# An antibody Fv against a molybdopterin synthase sulfur carrier subunit

The target is the molybdopterin synthase sulfur carrier subunit of an Acidiferrobacteraceae bacterium: MDLKIKLVGRLKEYWNDGSSVEVTEGATVLDVLKQLNIPDEEAGMVAINDESVPRKERGIVKVVPGDSMTILPMVHGG

The starting Fv is: VH: EVQLVESGGGLVQPGGSLRLSCAASGFTGEYSQFHWVRQAPGKGLEWVASILTYSGETYYADSVKGRFTISADTSKNTAYLQMNSLRAEDTAVYYCAREELETEIWYWGQGTLVTVSS VL: DIQMTQSPSSLSASVGDRVTITCRASQSIMSDVAWYQQKPGKAPKLLIYSATSLLSGVPSRFSGSRSGTDFTLTISSLQPEDFATYYCQQYYRAPYTFGQGTKVEIK

Folding the sequences together gives this model.
Amino acid sequence: MDLKIKLVGRLKEYWNDGSSVEVTEGATVLDVLKQLNIPDEEAGMVAINDESVPRKERGIVKVVPGDSMTILPMVHGG
Amino acid sequence: EVQLVESGGGLVQPGGSLRLSCAASGFTGEYSQFHWVRQAPGKGLEWVASILTYSGETYYADSVKGRFTISADTSKNTAYLQMNSLRAEDTAVYYCAREELETEIWYWGQGTLVTVSS
Amino acid sequence: DIQMTQSPSSLSASVGDRVTITCRASQSIMSDVAWYQQKPGKAPKLLIYSATSLLSGVPSRFSGSRSGTDFTLTISSLQPEDFATYYCQQYYRAPYTFGQGTKVEIK
């Protein structure tokens, strides 16, 4: 299935193959991060269709056909 | 065609308060931060505070924690800096900057002067 | 906190000279470095972002480079309008720290 991907900022250094990725049906958010070679700790926010997915739910929330995923880098606070 | 306009600077006594505003226009990005950066007379640039427009998360320099509060009104595309318990060392030109996270480009206003003096 | 150690603090050069300004980050910041030019009484002007990316409209005599945590701004042929103070900035992690600045004076 095709998933629309928007990587923000330095995350493009991990994956830079376009605006969509083909993923296995039933893939979780965490599975997608792994496929993109993005360490979970480097993804500061993940949104599906503009709705944030809590970090602790990344291993259980699944993507579906037509989803758009936006991933922002971790903003490391002082 | 993007624009940032700061306002609210002025003269204030030590211990006083001041609220700065930064009105943004022409920005279309969904993912951004507002920043406040200050420059004391004859000195370098010092980051003060940031707010992520999409989450509301805030970050502060240690020198201002507990005294300054950054906020944003996304419906007006405007950021604010509430400055309390002002000290002489807070005297600076305060710049608003807006970082478009998708491009990594920081856009700057022209600054507003804050003078803290008896 | 990440320190950005900028050098030199000032330099004098002639028109046409190659000028090199360096910043060293105290820890890894990937390529999250910007270079700014600032003239007296004006806001900082972005020249370079992402360590090496030249902002549209900035003259091609400006360039940036990265080697690990060492970052360099180069002006290949200094022009009279390049009198300014230059700052590096990391934007990897708050506090978003600036270098101390380099004042470039033309002799």

The site includes helical residues (Arg10, Lys12 to Tyr14, Glu41, Glu42), strand residues (Lys6, Val8, Met45, Thr70, Leu72) and the tail from Met74 to Gly78. Target residues have no prefix, while H: and L: mark the binder's heavy and light chains, each numbered sequentially. All structures and binding effects here are computed, not measured.

At the start, H:Tyr31 lies against Met45 and Leu72, and CDR-H2 meets Val75. L:Asp32 forms a salt bridge with Arg10, and CDR-L3 runs along the tail.

## H:F34M

H:F34M, in CDR-H1, leaves computed binding essentially unchanged. Neither phenylalanine nor methionine makes a lasting contact with the target, which may explain the tolerance. The starting design remains the current lead.

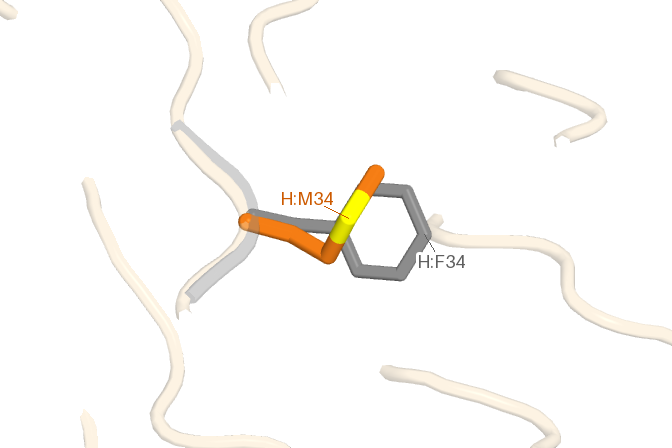
H:F34M, with the old binder laid onto the new pose, the old side chain gray and the new one orange; target residues, blue in close-ups, are too distant to appear. Throughout, dashed lines are the polar contacts of just the one model drawn; the text follows the consensus of the predictions, so the two can differ.

## L:Y92L

The CDR-L3 mutant L:Y92L is expected to be a weaker binder than the current lead and is dropped. L:Tyr92 rests against Arg10 and His76, and leucine lacks both its aromatic ring and its hydroxyl. A purely aliphatic group may suit these polar neighbours poorly, but the mutant's pose is too uncertain to tell.

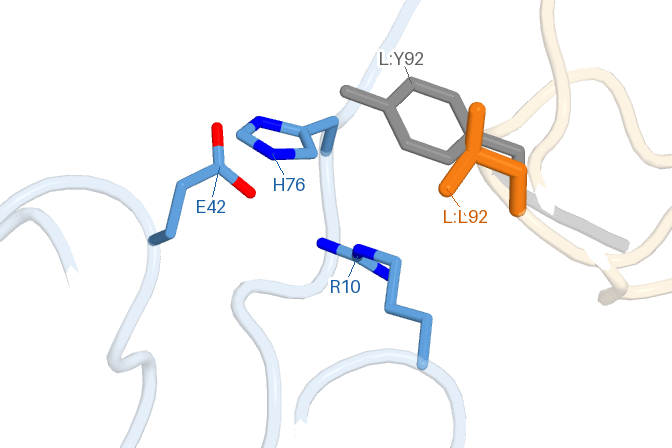
L:Y92L with target Arg10, Glu42 and His76.

## L:Y92R

With L:Y92R, computed binding goes up sharply, and this mutant becomes the current lead. In place of the tyrosine's packing, L:Arg92 forms a salt bridge with Glu42 and a backbone hydrogen bond to Arg10, despite the like charge nearby.

The pose also shifts. H:Glu102 pairs with Lys12, H:Tyr31 reaches Val8, and H:Tyr59 moves from Gly77 to His76, while L:Met30 leaves Arg10 and L:Ala94 loses its backbone bond to His76. The gain may reflect this rearrangement as well as the link to Glu42.

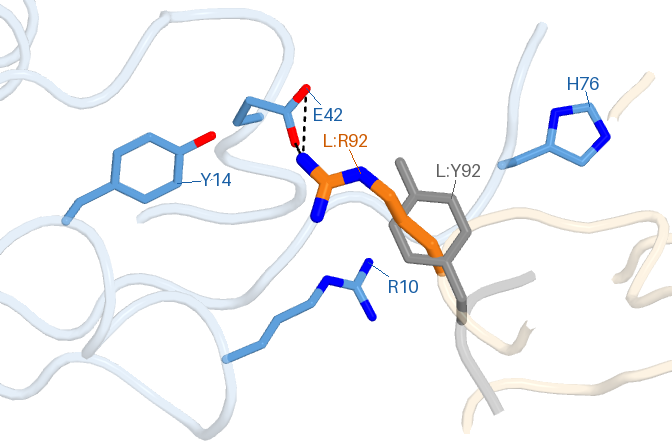
L:Y92R with target Arg10, Tyr14, Glu42 and His76.

## L:R93T

L:R93T, at the next CDR-L3 position, is expected to give a much weaker binder and is not kept. In the current lead, L:Arg93 lies near the like-charged Arg10 but forms a salt bridge with Glu42, hydrogen-bonds to the Met74 backbone, and lines Met74, His76 and Gly77. The mutant cannot be placed reliably. A short, neutral threonine probably cannot connect the acidic patch to the tail.

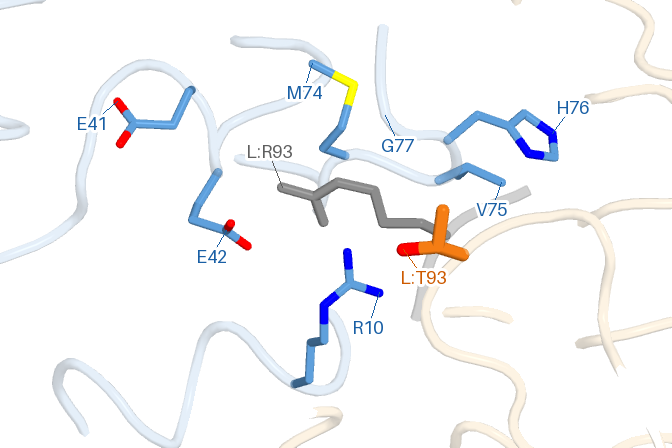
L:R93T with target Arg10, Glu41, Glu42 and Met74 to Gly77.

## L:R93W

Computed binding goes down with L:R93W, so arginine stays. Tryptophan covers Val75, His76 and Gly77, but replaces neither the Glu42 salt bridge nor the Met74 hydrogen bond. L:Ala94 also loses its backbone bond to Gly77. Bulk alone appears insufficient here.

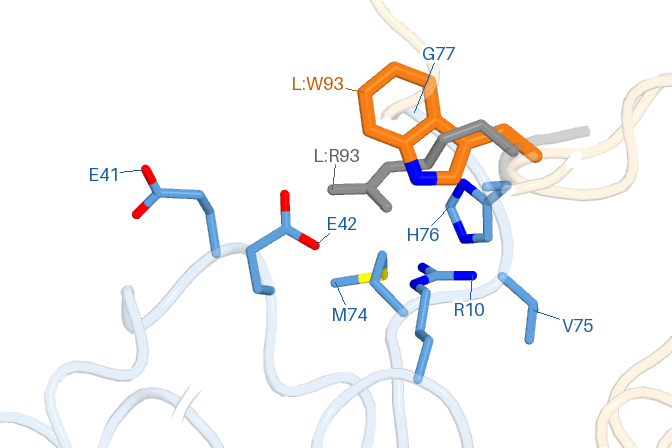
L:R93W with target Arg10, Glu41, Glu42 and Met74 to Gly77.

## L:A94S

The CDR-L3 mutant L:A94S is expected to be a stronger binder and becomes the current lead. Alanine and serine make the same backbone-to-backbone hydrogen bonds with Val75 and Gly77. Serine adds a small polar group beside the tail, but the contacts do not explain the gain.

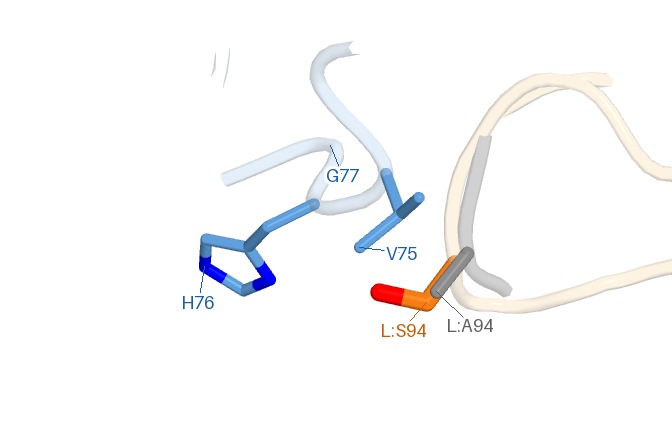
L:A94S with target Val75, His76 and Gly77.

## L:S94H

L:S94H sends computed binding steeply down, and serine is retained. The pose shifts, and the backbone pairing slips from Val75 and Gly77 to His76 and Gly78, as in the starting design. H:Tyr54 loses Met45 and Leu72, and H:Tyr31 trades Val8 for Met45. New contacts of H:Tyr59 with Gly77 and H:Leu101 with Val75 do not compensate. The imidazole ring may be too bulky for the current lead's alignment with the tail.

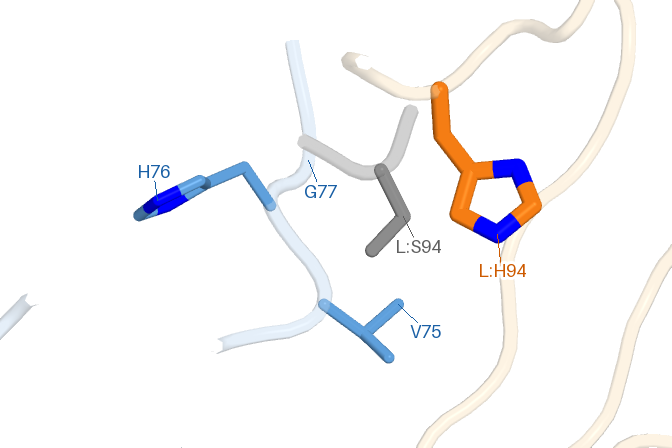
L:S94H with target Val75, His76 and Gly77.

## H:E102M and H:E104W

Together, H:E102M and H:E104W in CDR-H3 are expected to give a far weaker binder, and neither is kept. In the current lead, H:Glu102 touches Val8 and forms a salt bridge with Lys12, while H:Glu104 lies against Arg10. No dependable pose emerges for the mutant. Replacing acids with hydrophobic groups plausibly suits this basic patch poorly, although the effects of the two changes cannot be separated.

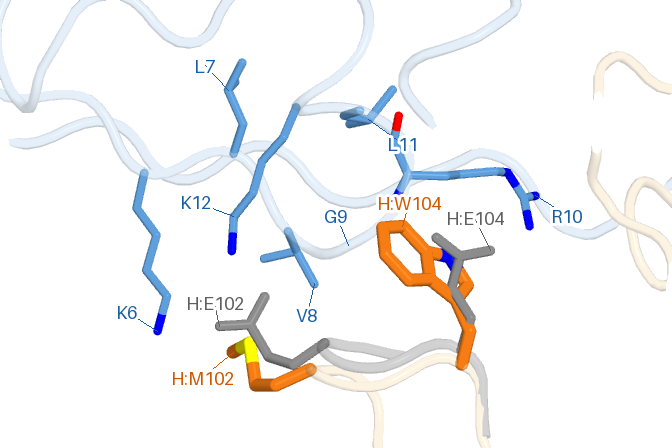
H:E102M and H:E104W, laid onto the earlier design's pose, with target Lys6 to Lys12.

## L:R92Y

Computed binding goes up with L:R92Y, making this mutant the current lead. The restored tyrosine keeps the backbone bond to Arg10, packs against that residue, and replaces the Glu42 salt bridge with a hydrogen bond. L:Met30 gains Arg10 and Tyr14, and H:Glu104 moves from Arg10 to Gly9. H:Tyr31 leaves Val8, and H:Glu102 parts from Lys12.

This design differs from the start only by L:A94S, yet its tyrosine now reaches Glu42. In this setting, tyrosine may offer that link without arginine's repulsion from Arg10. The preference between them appears to depend on the neighbouring residue and the pose.

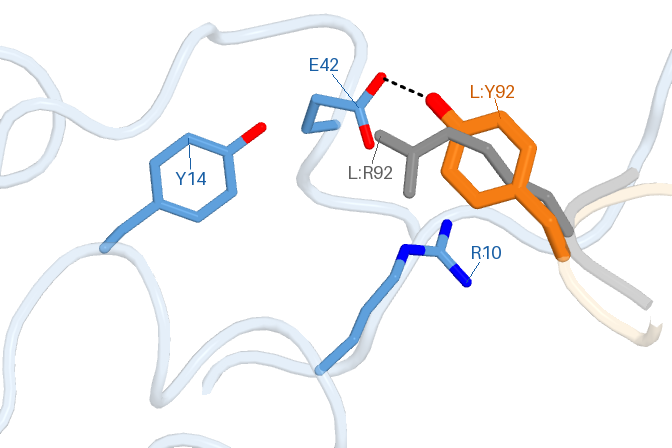
L:R92Y with target Arg10, Tyr14 and Glu42.

## L:D32N and L:S94N

The mutant combining L:D32N and L:S94N is expected to be a stronger binder and takes over as the current lead. In CDR-L1, L:Asn32 still lies against Arg10, exchanging a salt bridge for a hydrogen bond and removing a negative charge near Glu13.

L:Asn94 preserves the backbone pairing with the tail. Whereas the serine side chain in the preceding lead bonds to the Gly77 backbone, the amide also reaches His76 and the Val75 backbone. Elsewhere, H:Glu104 and L:Arg93 gain bonds to the backbones of Arg10 and His76, respectively, and L:Tyr96 loses its bond to Val75. Reduced repulsion and richer hydrogen bonding could both contribute, so neither change takes the credit alone.

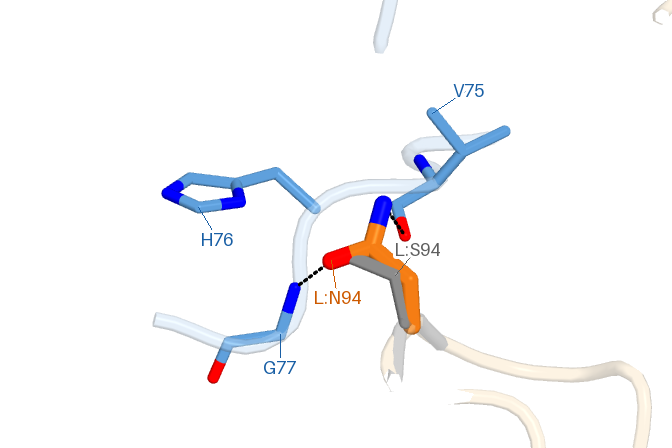
L:S94N with target Val75, His76 and Gly77.

## H:Y31V

With H:Y31V in CDR-H1, computed binding goes down greatly, and the current lead stands. H:Tyr31 spans Thr70 and Leu72, whereas valine reaches only Leu72. The bonds from H:Glu104 to the Arg10 backbone and from L:Arg93 to the His76 backbone also disappear. Although H:Glu30 no longer sits near the like-charged Asp50, the ring's reach across the strand seems to matter more.

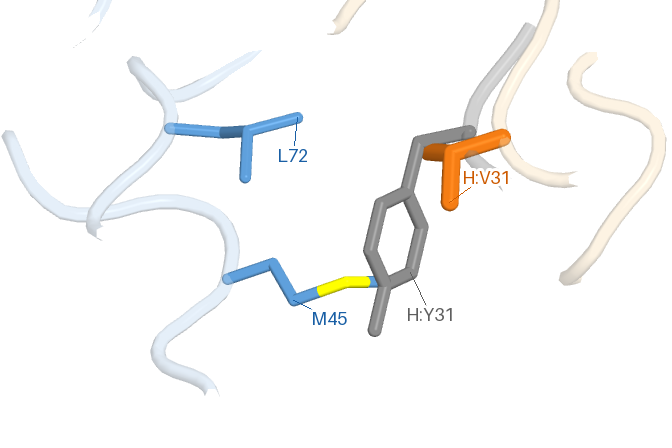
H:Y31V, with the old binder laid onto the new pose, beside target Met45 and Leu72.

## H:Y54M

The CDR-H2 mutant H:Y54M is expected to be a much weaker binder and is set aside. Tyrosine covers Met45 and Leu72, but methionine retains only Met45. Packing of H:Leu52 against Val75 and of L:Tyr92 against Glu42 is lost, as is the bond from L:Arg93 to the Glu41 backbone. A broad, rigid ring probably seats the Fv on this hydrophobic patch better than a flexible chain.

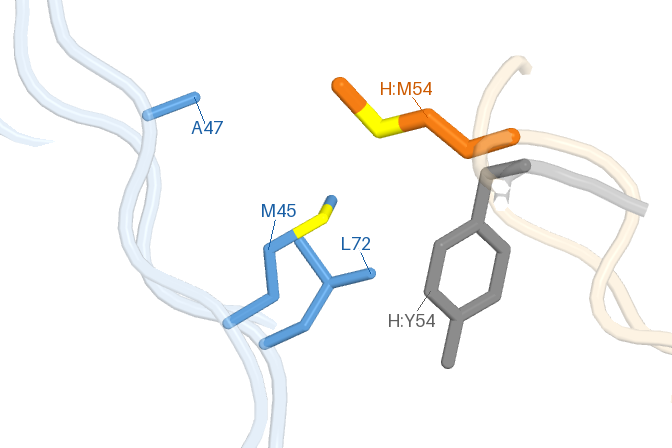
H:Y54M with target Met45, Ala47 and Leu72.

## L:Y91W

Computed binding goes down sharply with L:Y91W in CDR-L3, so tyrosine stays. L:Tyr91 only grazes Arg10, and the mutant's placement is uncertain, so direct contacts do not explain the loss. The larger indole may disturb the loop that presents L:Tyr92 to L:Asn94.

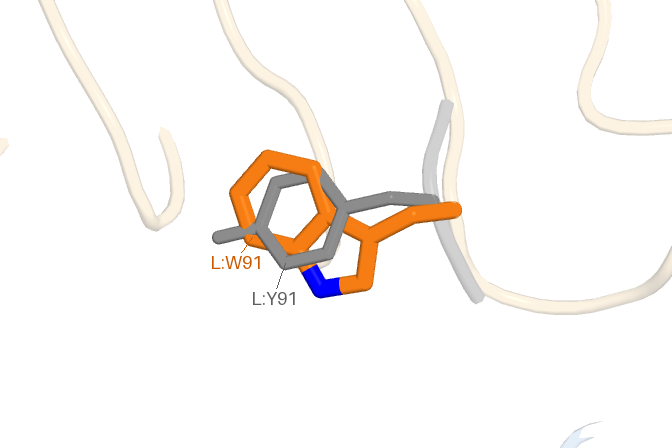
L:Y91W, laid onto the earlier design's pose, with no target residue near enough to draw.

## L:Y92E

L:Y92E is expected to yield a far weaker binder and is not carried forward. In the current lead, L:Tyr92 packs and hydrogen-bonds with both Arg10 and Glu42. The mutant has no trustworthy pose, but glutamate removes the ring and would plausibly repel Glu42. Like leucine, it has no side-chain hydrogen-bond donor to offer that acid.

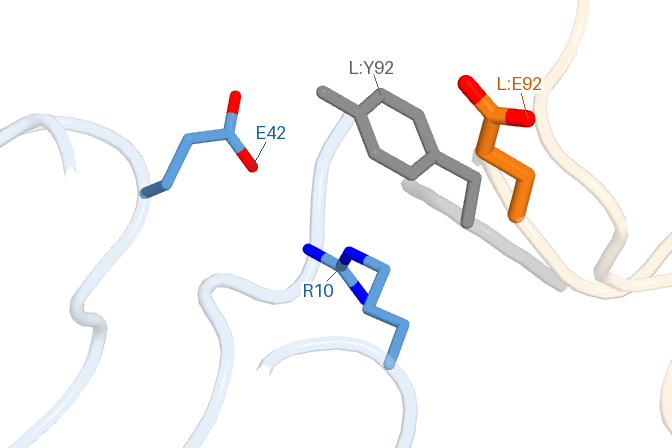
L:Y92E with target Arg10 and Glu42.

## H:L52A

Computed binding stays about level with H:L52A in CDR-H2, and the current lead is retained. Alanine gives up leucine's contact with Val75, but H:Gln33 now meets that residue, which may offset the loss.

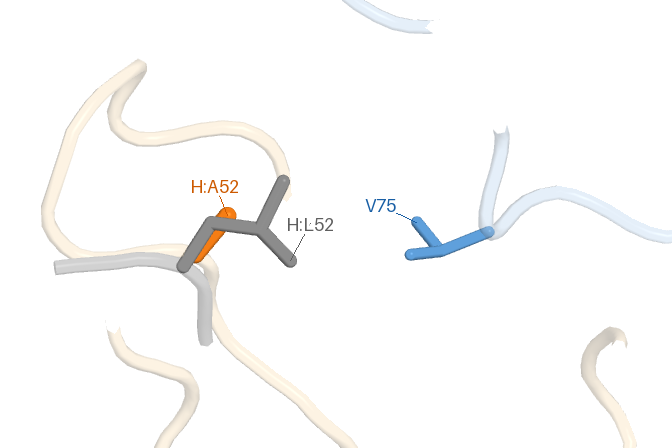
H:L52A with target Val75.

## The final design and what the target wants

The best design overall is the mutant made with L:D32N and L:S94N: VH: EVQLVESGGGLVQPGGSLRLSCAASGFTGEYSQFHWVRQAPGKGLEWVASILTYSGETYYADSVKGRFTISADTSKNTAYLQMNSLRAEDTAVYYCAREELETEIWYWGQGTLVTVSS VL: DIQMTQSPSSLSASVGDRVTITCRASQSIMSNVAWYQQKPGKAPKLLIYSATSLLSGVPSRFSGSRSGTDFTLTISSLQPEDFATYYCQQYYRNPYTFGQGTKVEIK

It differs from the start by L:D32N and L:A94N, is expected to be a much stronger binder, and has a confidently predicted interface.

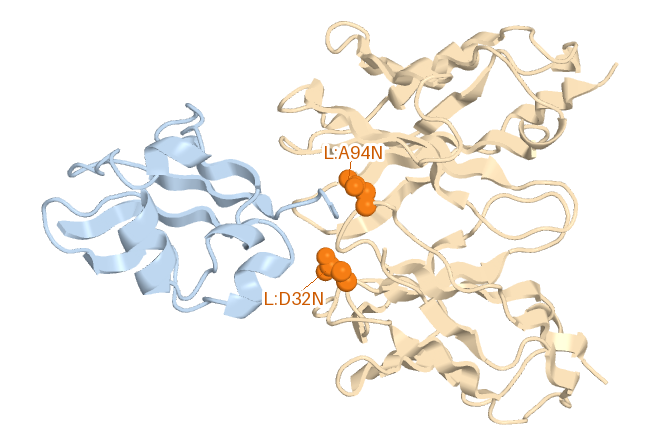
The final complex, with the target pale blue, the binder pale orange and side chains that differ from the start as orange spheres.

The predictions favor a CDR-L3 that ties Arg10 and Glu42 to the tail. This calls for a side chain at L:92 that can donate a hydrogen bond to Glu42, with tyrosine preferred in the later setting, and for arginine at L:93 to span the acidic patch and the tail. L:94 favors a compact polar residue compatible with backbone pairing to Val75 and Gly77. Asparagine there, together with L:Asn32 beside Arg10, fares best.

In the heavy chain, the predictions favor tyrosines at H:31 and H:54 over Met45, Thr70 and Leu72, and an acidic CDR-H3 facing the basic region around Lys6 and Arg10. H:34 and H:52 tolerate the changes tried. The predictions disfavor leucine or glutamate at L:92, threonine or tryptophan at L:93, histidine at L:94, tryptophan at L:91, removal of the ring at H:31 or H:54, and joint hydrophobic replacement of H:Glu102 and H:Glu104.